# Fitting a minibinder to a Pseudomonas DUF3010 protein

A phenylalanine on a loop was the most distinctive residue of this site on the target, a DUF3010 family protein from Pseudomonas. Two helices of a 75-residue minibinder met around its ring.

Target sequence: MITCGIELKGSEALLALASLDAGQPVHVATAIKKIGIEDDEDAGQVREFAAKVQAFVSEHGVTHVAIKKRSKKGDFAGGPVTFKLEGLLQLLQGCEVQLVSPQTITAQGKKHDFTPPAGLNKYQHEAWKSACAGMVVRR

Starting binder: HRRYPGVTEAEYRELERQAAIYVPALQRDLREWGITDPDGIEGYLSTVASWLRDRLPDAQADAAADLVRERYAQQ

Folding the sequences together gives this model.
Amino acid sequence: MITCGIELKGSEALLALASLDAGQPVHVATAIKKIGIEDDEDAGQVREFAAKVQAFVSEHGVTHVAIKKRSKKGDFAGGPVTFKLEGLLQLLQGCEVQLVSPQTITAQGKKHDFTPPAGLNKYQHEAWKSACAGMVVRR
Amino acid sequence: HRRYPGVTEAEYRELERQAAIYVPALQRDLREWGITDPDGIEGYLSTVASWLRDRLPDAQADAAADLVRERYAQQ
């Protein structure tokens, strides 16, 4: 069982893969660490983003995707492009997609060790924590 | 800055000024949505911290989130 954690930032999906080994999250290293879009008003680029993420999850045997949830309203809502990407990610085939709230990530991080492994880039840390939270809430 | 080595003193002061704007805004959101329980408030503070990480350089993001949380706690 491999979970892809995703943080949506600006016009990019930041990615980190985790699997479970004896109940512990283990990082699965990948060459691709983020997939983005330059012009979300270009249908060809939107299609290309969706195709790239589909290929990524298929190639790595991803069974579950955990997307860090963003607020849709209020003064701290996520950027509009992030929600377009979220919708495209929810259409992924061959895996189950869940949204994981920051509240859930925080609460589960108090109970479990979500410390990012040494080989993970800093910009992937929130994606990693989202993957960890997705896995522990499913257990 | 002493607590945040990757943040200059000028950057830290600007983050302080921004926190003074952000805290009333997040309080307005909580009030409008009727969120009064400690877990709900902590969850929204975490949401604001994520919002800051999305918009700020990594070096500043921790300082910004701490400043917002600290200022909120003083209200």

In the starting model, the binder's Tyr22, Ala25 and Leu26 (helix 1) and Tyr44, Val48 and Trp51 (helix 2) surrounded that target residue, Phe76. Each trial made one or two replacements in the baseline, the best binder up to that point. Every structure, gain, loss and unchanged result here was estimated by computation, not measured.

## Trial 1: Threonine in place of Asp29

Asp29, in helix 1, lay against the target's Gly74 and hydrogen-bonded to the backbone of Asp75, close to that residue's own negative charge. Threonine was predicted to be neutral and was not kept. It made no stable contact, while the binder's Asp62 gained a salt bridge to the target's Lys122. Relief of charge repulsion may have offset the lost hydrogen bond.

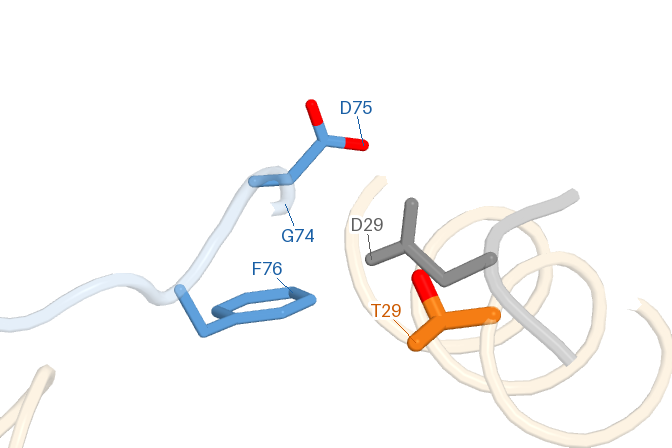
Threonine (orange) in place of Asp29 (gray), beside the target's Gly74, Asp75 and Phe76 (blue). Each close-up shows one of several predicted models, with close polar atoms joined by dashes; the text follows the consensus of the predictions, so the two can differ.

## Trial 2: Histidine in place of Asp29

The same aspartate, bonded to the target's Asp75 backbone, next became histidine. This replacement was predicted to be strongly deleterious, and the binder could not be placed reliably. Since threonine had been tolerated without that bond, the bulkier ring may have fitted poorly against the loop.

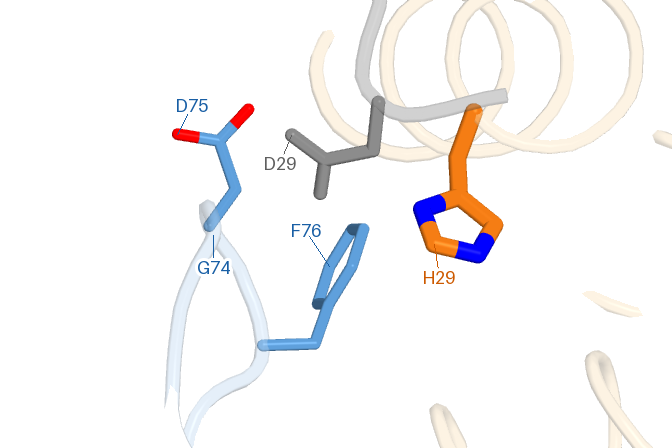
Histidine in place of Asp29, near the target's Gly74, Asp75 and Phe76.

## Trial 3: Isoleucine in place of Tyr44, tyrosine in place of Trp51

Both original helix 2 rings rested on the target's Phe76. Together, the replacements were predicted to be strongly deleterious, leaving no trustworthy arrangement of the complex. Shrinking two walls of the pocket probably loosened it around Phe76, although neither change could be blamed individually.

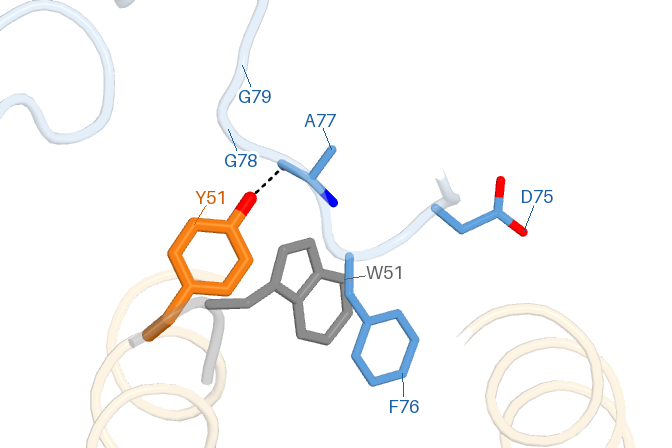
Tyrosine in place of Trp51, with the target's loop from Asp75 to Gly79.

## Trial 4: Phenylalanine in place of Tyr22

Tyr22 met the target's Phe76 from helix 1. Removing its hydroxyl was predicted to be neutral, so the baseline retained tyrosine. Phenylalanine made the same contact, suggesting that the ring did the packing and the hydroxyl added little.

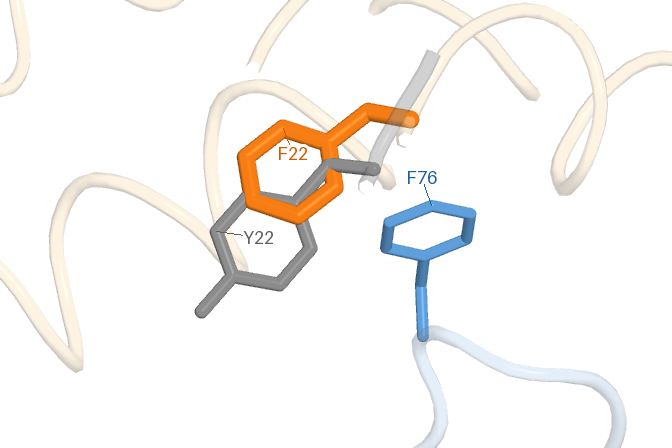
Phenylalanine in place of Tyr22, beside the target's Phe76.

## Trial 5: Asparagine in place of Tyr44

Tyr44, another neighbor of the target's Phe76, gave way to a small polar amide. The effect was predicted to be neutral, and the baseline stood. Asparagine only grazed the target's Gln103. The binder's Leu26 also lost Phe76, while its Asp39 gained contact with the target's Ala107. Tyr44 therefore seemed dispensable here, perhaps because contacts shifted along helix 2.

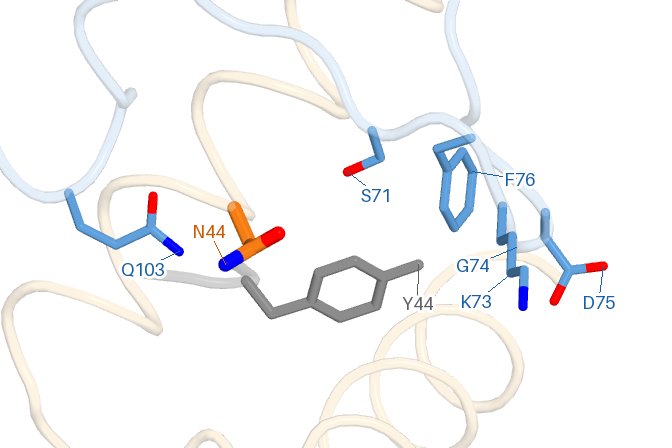
Asparagine in place of Tyr44, with target residues including Phe76 and Gln103.

## Trial 6: Tyrosine in place of Trp51, proline in place of Asp58

Trp51 pressed against the target's Phe76, whereas Asp58, in helix 3, scarcely reached the target's Lys122. The pair was predicted to be deleterious, and the binding geometry became uncertain. Both variants with tyrosine at position 51 had fared poorly, hinting that the larger ring mattered, but proline could also have disturbed its helix.

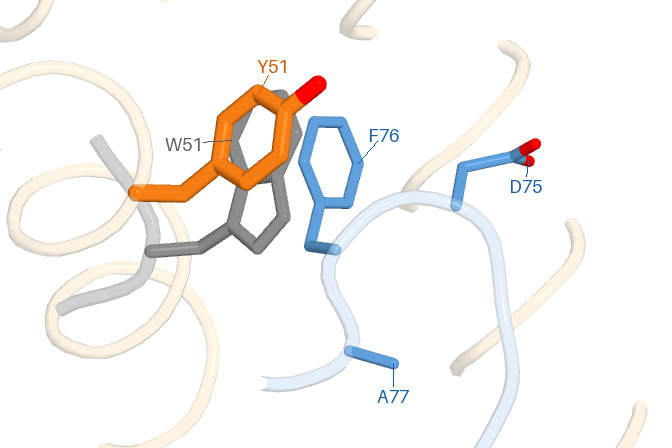
Tyrosine in place of Trp51, near the target's Asp75, Phe76 and Ala77.

## Trial 7: Valine in place of Ser50

Ser50, in helix 2, hydrogen-bonded to Lys68 on a target strand. Valine was predicted to be strongly deleterious, with no dependable placement of the binder. It has no hydroxyl, and probably set a branched, nonpolar group where the lysine needed a polar partner.

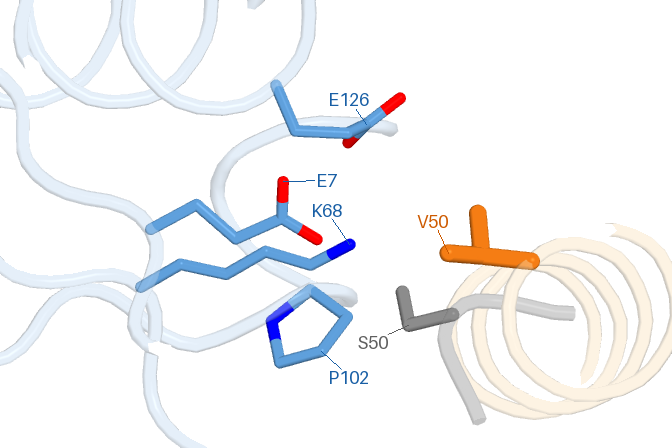
Valine in place of Ser50, among the target's Glu7, Lys68, Pro102 and Glu126.

## Trial 8: Arginine in place of Leu26, tryptophan in place of Arg28

On helix 1, Leu26 touched the target's Phe76 and Arg28 formed a salt bridge with the target's Asp75. Changing both was predicted to be strongly deleterious. No reliable complex emerged. A charge in the nonpolar pocket, the loss of the salt bridge, or both could have been responsible.

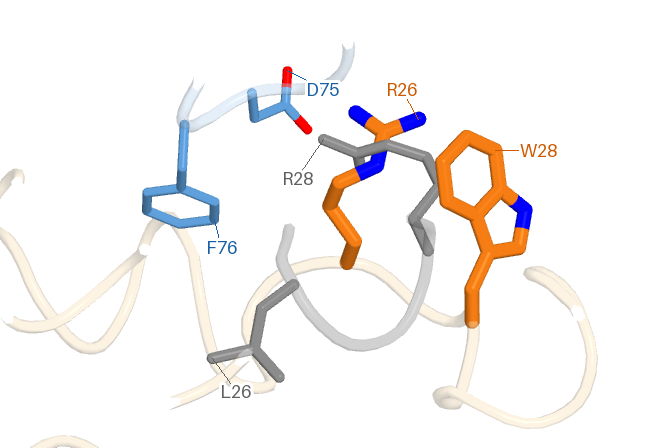
Arginine in place of Leu26 and tryptophan in place of Arg28, overlaid on the earlier pose beside the target's Asp75 and Phe76.

## Trial 9: Phenylalanine in place of Trp33

Trp33, in helix 1, lay across the target's Lys73 and Gly74. The smaller ring was predicted to be strongly beneficial, and this variant became the baseline. Phe33 kept the Lys73 contact. Elsewhere, the binder's Asp37 and Ser46 gained hydrogen bonds to the target's Gln103 and Lys68, respectively, and its Asp39 settled against the target's Ala107. Less bulk at the target loop may have let helix 2 seat better, which would explain gains so far from the replacement.

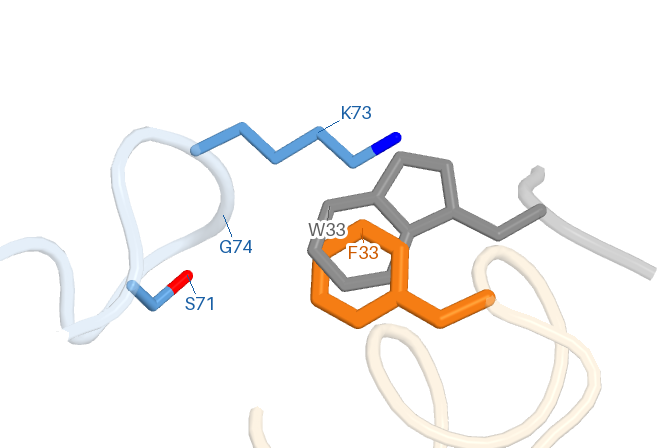
Phenylalanine in place of Trp33, beside the target's Ser71, Lys73 and Gly74.

## Trial 10: Histidine in place of Phe33, asparagine in place of Gly40

Phe33 leaned on the target's Lys73, and Gly40, in helix 2, brushed the target's Gln103. This combination was predicted to be deleterious. Asn40 packed against Gln103, but His33 only skimmed the target's Ser71 and Lys73. The binder's Asp37, Asp39 and Tyr44 lost their contacts with Gln103, Ala107 and Phe76 on the target. Either a more polar ring or added bulk at position 40 might have unseated the binder.

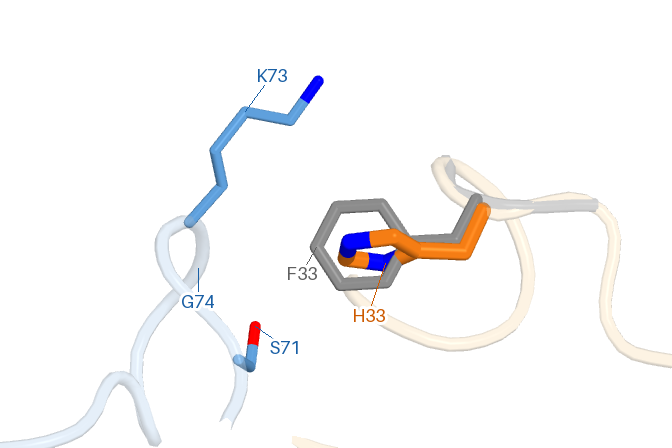
Histidine in place of Phe33, near the target's Ser71, Lys73 and Gly74.

## Trial 11: Threonine in place of Asp29, alongside Phe33

Asp29 still touched the target's Gly74 and bonded to the Asp75 backbone. On this baseline, threonine was predicted to be strongly deleterious, and the binder had no convincing position. The same replacement had been neutral alongside Trp33. Perhaps the smaller Phe33 left the binder more reliant on Asp29 to hold the loop.

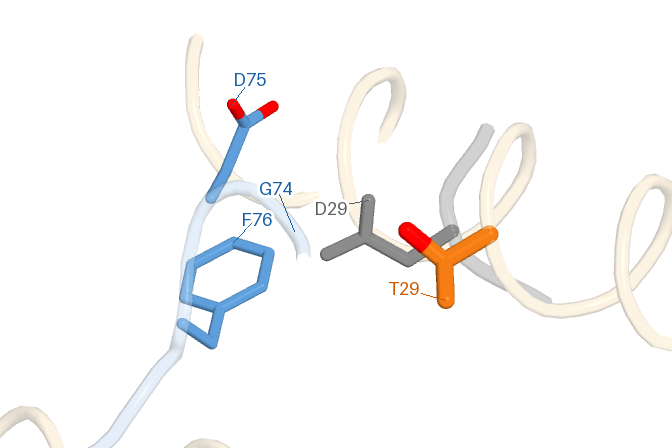
Threonine in place of Asp29, with the target's Gly74, Asp75 and Phe76.

## Trial 12: Phenylalanine in place of Leu26, glutamate in place of Asp62

Leu26 lined the pocket for the target's Phe76, and Asp62, in helix 3, paired with the target's Lys122. The two replacements were predicted to be strongly beneficial, and both joined Phe33 in the baseline. Each preserved its contact, and the binder's Asp54 gained a salt bridge to the target's Arg70. An aromatic ring may have filled the pocket better, and the longer acid may have reached the lysine more easily, but their contributions were not separated.

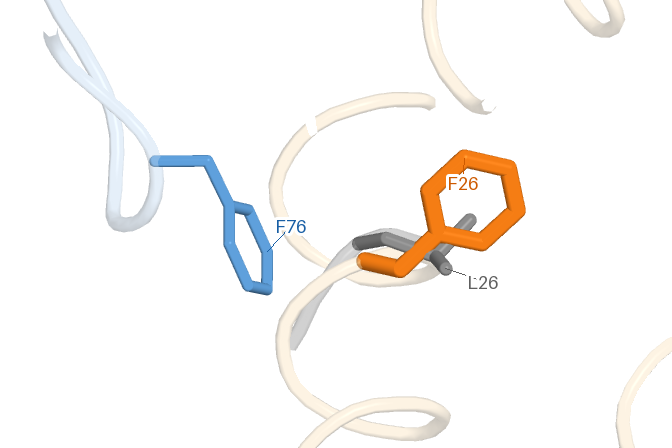
Phenylalanine in place of Leu26, beside the target's Phe76.

## Trial 13: Valine in place of Tyr44, tyrosine in place of Thr47

Tyr44 contacted the target's Phe76, while Thr47, one helical turn along, lightly touched the target's Ser71, Phe76 and Pro102. The result was predicted to be strongly deleterious, with no credible bound arrangement. Crowding by Tyr47 was plausible, given the earlier tolerance for losing Tyr44, but that tolerance involved another residue and another baseline.

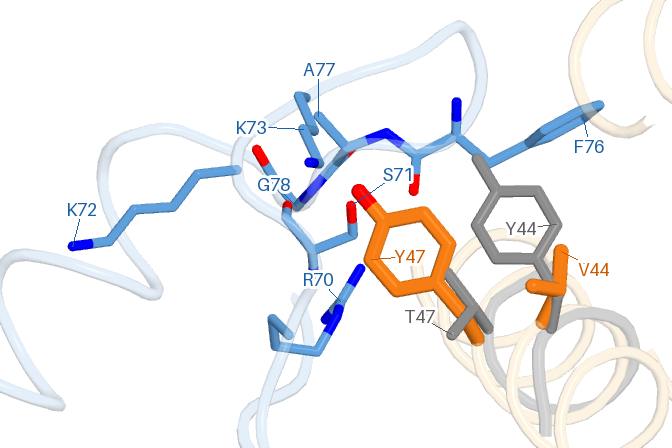
Valine in place of Tyr44 and tyrosine in place of Thr47, overlaid on the earlier pose near the target's Arg70, Ser71 and Phe76.

## Trial 14: Histidine in place of Asp37, isoleucine in place of Gly43

Asp37, in a binder loop, hydrogen-bonded to the target's Gln103. Gly43, in helix 2, sat just within reach of the target's Pro102, Gln103 and Thr106. Replacing them was predicted to be strongly deleterious. Ile43 met Gln103, but His37 found no lasting partner, and the binder's Asp39, Glu42 and Ser46 lost contacts with the target's Ala107, Thr106 and Lys68. Isoleucine may have wedged the helices apart, compounding the missing hydrogen bond.

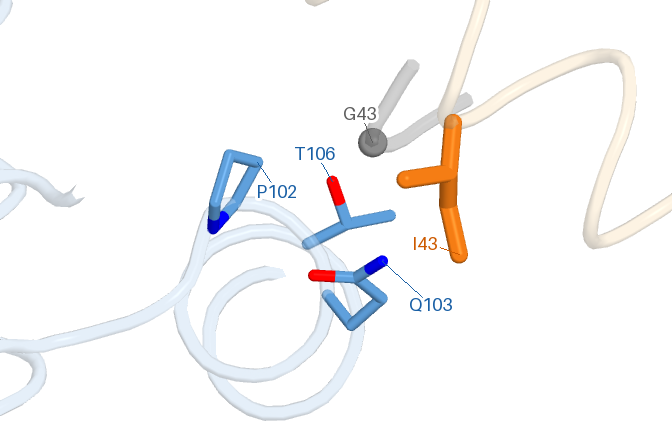
Isoleucine in place of Gly43, with the target's Pro102, Gln103 and Thr106.

## Trial 15: Asparagine in place of Arg28, glutamine in place of Glu62

Arg28 by now only grazed the target's Asp75, whereas Glu62 held a salt bridge to the target's Lys122. Exchanging both charges for amides was predicted to be strongly deleterious. Neither new residue kept a stable target contact. The lost salt bridge seemed the likelier cause, though Arg28 could also have mattered.

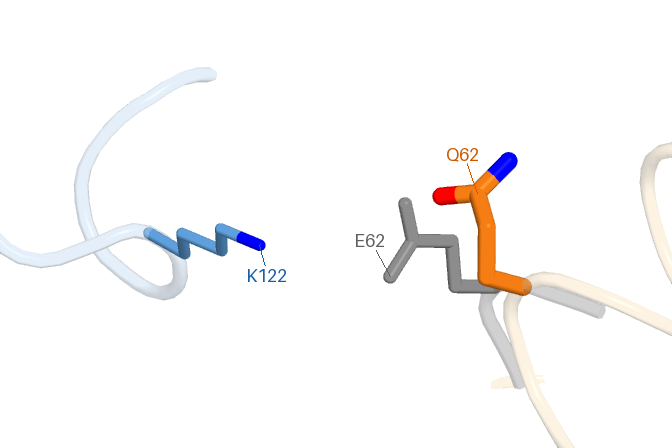
Glutamine in place of Glu62, near the target's Lys122.

## Trial 16: Aspartate in place of Phe33, leucine in place of Thr47

In this baseline, Phe33 covered the target's Lys73 and Gly74, and Thr47 made glancing contact with the target's Ser71, Phe76 and Pro102. The pair was predicted to be deleterious. Leu47 lodged against the target's Arg70 and Pro102, but Asp33 hardly reached Lys73. The binder's Phe26 and Tyr44 lost Phe76, and its Ser50 switched from the target's Lys68 to Glu7. The new contacts apparently could not repay the loosened pocket.

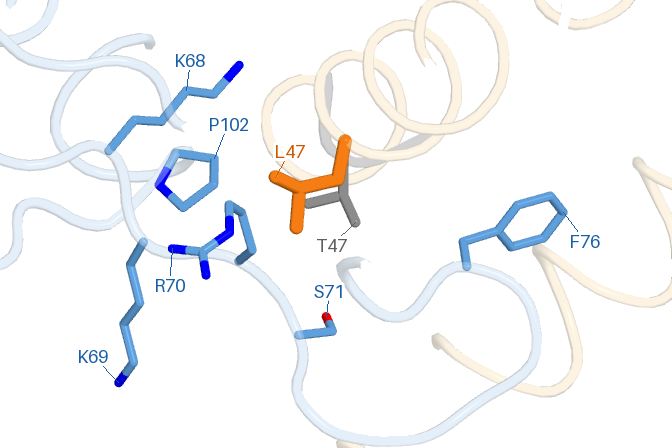
Leucine in place of Thr47, with target residues including Arg70, Phe76 and Pro102.

## Trial 17: Lysine in place of Asp39

Asp39, in helix 2, touched the target's Ala107 and formed a salt bridge with its Lys110. Reversing the charge was predicted to be strongly deleterious, and the binder's placement became unreliable. An attraction to Lys110 had probably turned into repulsion.

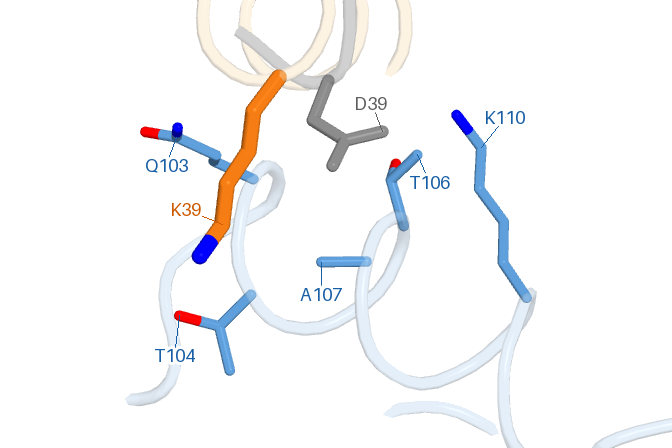
Lysine in place of Asp39, overlaid on the earlier pose near the target's Ala107 and Lys110.

## The resulting design

The best design came from trial 12, with phenylalanine in place of both Leu26 and Trp33 and glutamate in place of Asp62. Together these were predicted to be strongly beneficial relative to the start, and the interface was modelled with confidence.

Final binder: HRRYPGVTEAEYRELERQAAIYVPAFQRDLREFGITDPDGIEGYLSTVASWLRDRLPDAQAEAAADLVRERYAQQ

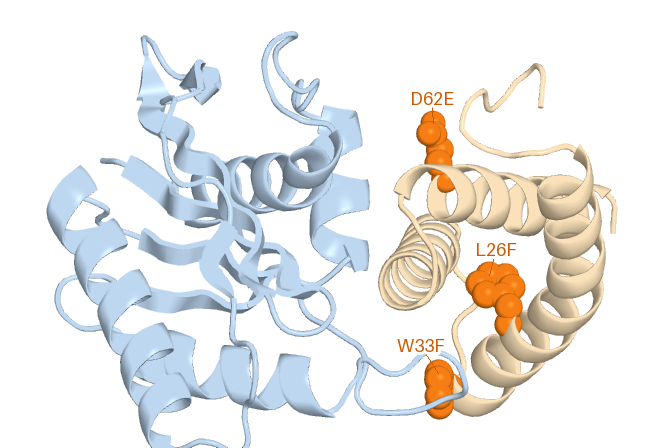
The final complex, with the target pale blue, the binder pale orange, and the binder's changed side chains, Phe26, Phe33 and Glu62, as orange spheres.

## What the predictions favored

The predictions favored a nonpolar, largely aromatic pocket for the target's Phe76, built from the binder's Tyr22, Ala25, Phe26, Tyr44, Val48 and Trp51. In the starting design, position 22 also accepted phenylalanine and position 44 asparagine. Against the target's Lys73 to Asp75 stretch, they favored phenylalanine at binder position 33 together with a backbone-bonding aspartate at 29.

Beyond the pocket, the preferred binder answered positive charges with acids: Asp39, Asp54 and Glu62 paired with the target's Lys110, Arg70 and Lys122. The binder's small Ser46 and Ser50 offered hydroxyls to the target's Lys68, while its Asp37 and Arg53 engaged the target's Gln103 and Glu7.

Single replacements argued against lysine at binder position 39, valine at 50, histidine at 29 and, once Phe33 was present, threonine at 29. Paired replacements suggested, less certainly, keeping positions 40, 43 and 47 small, keeping 26 and 33 nonpolar, and avoiding the loss of Trp51 or of the negative charge at 62.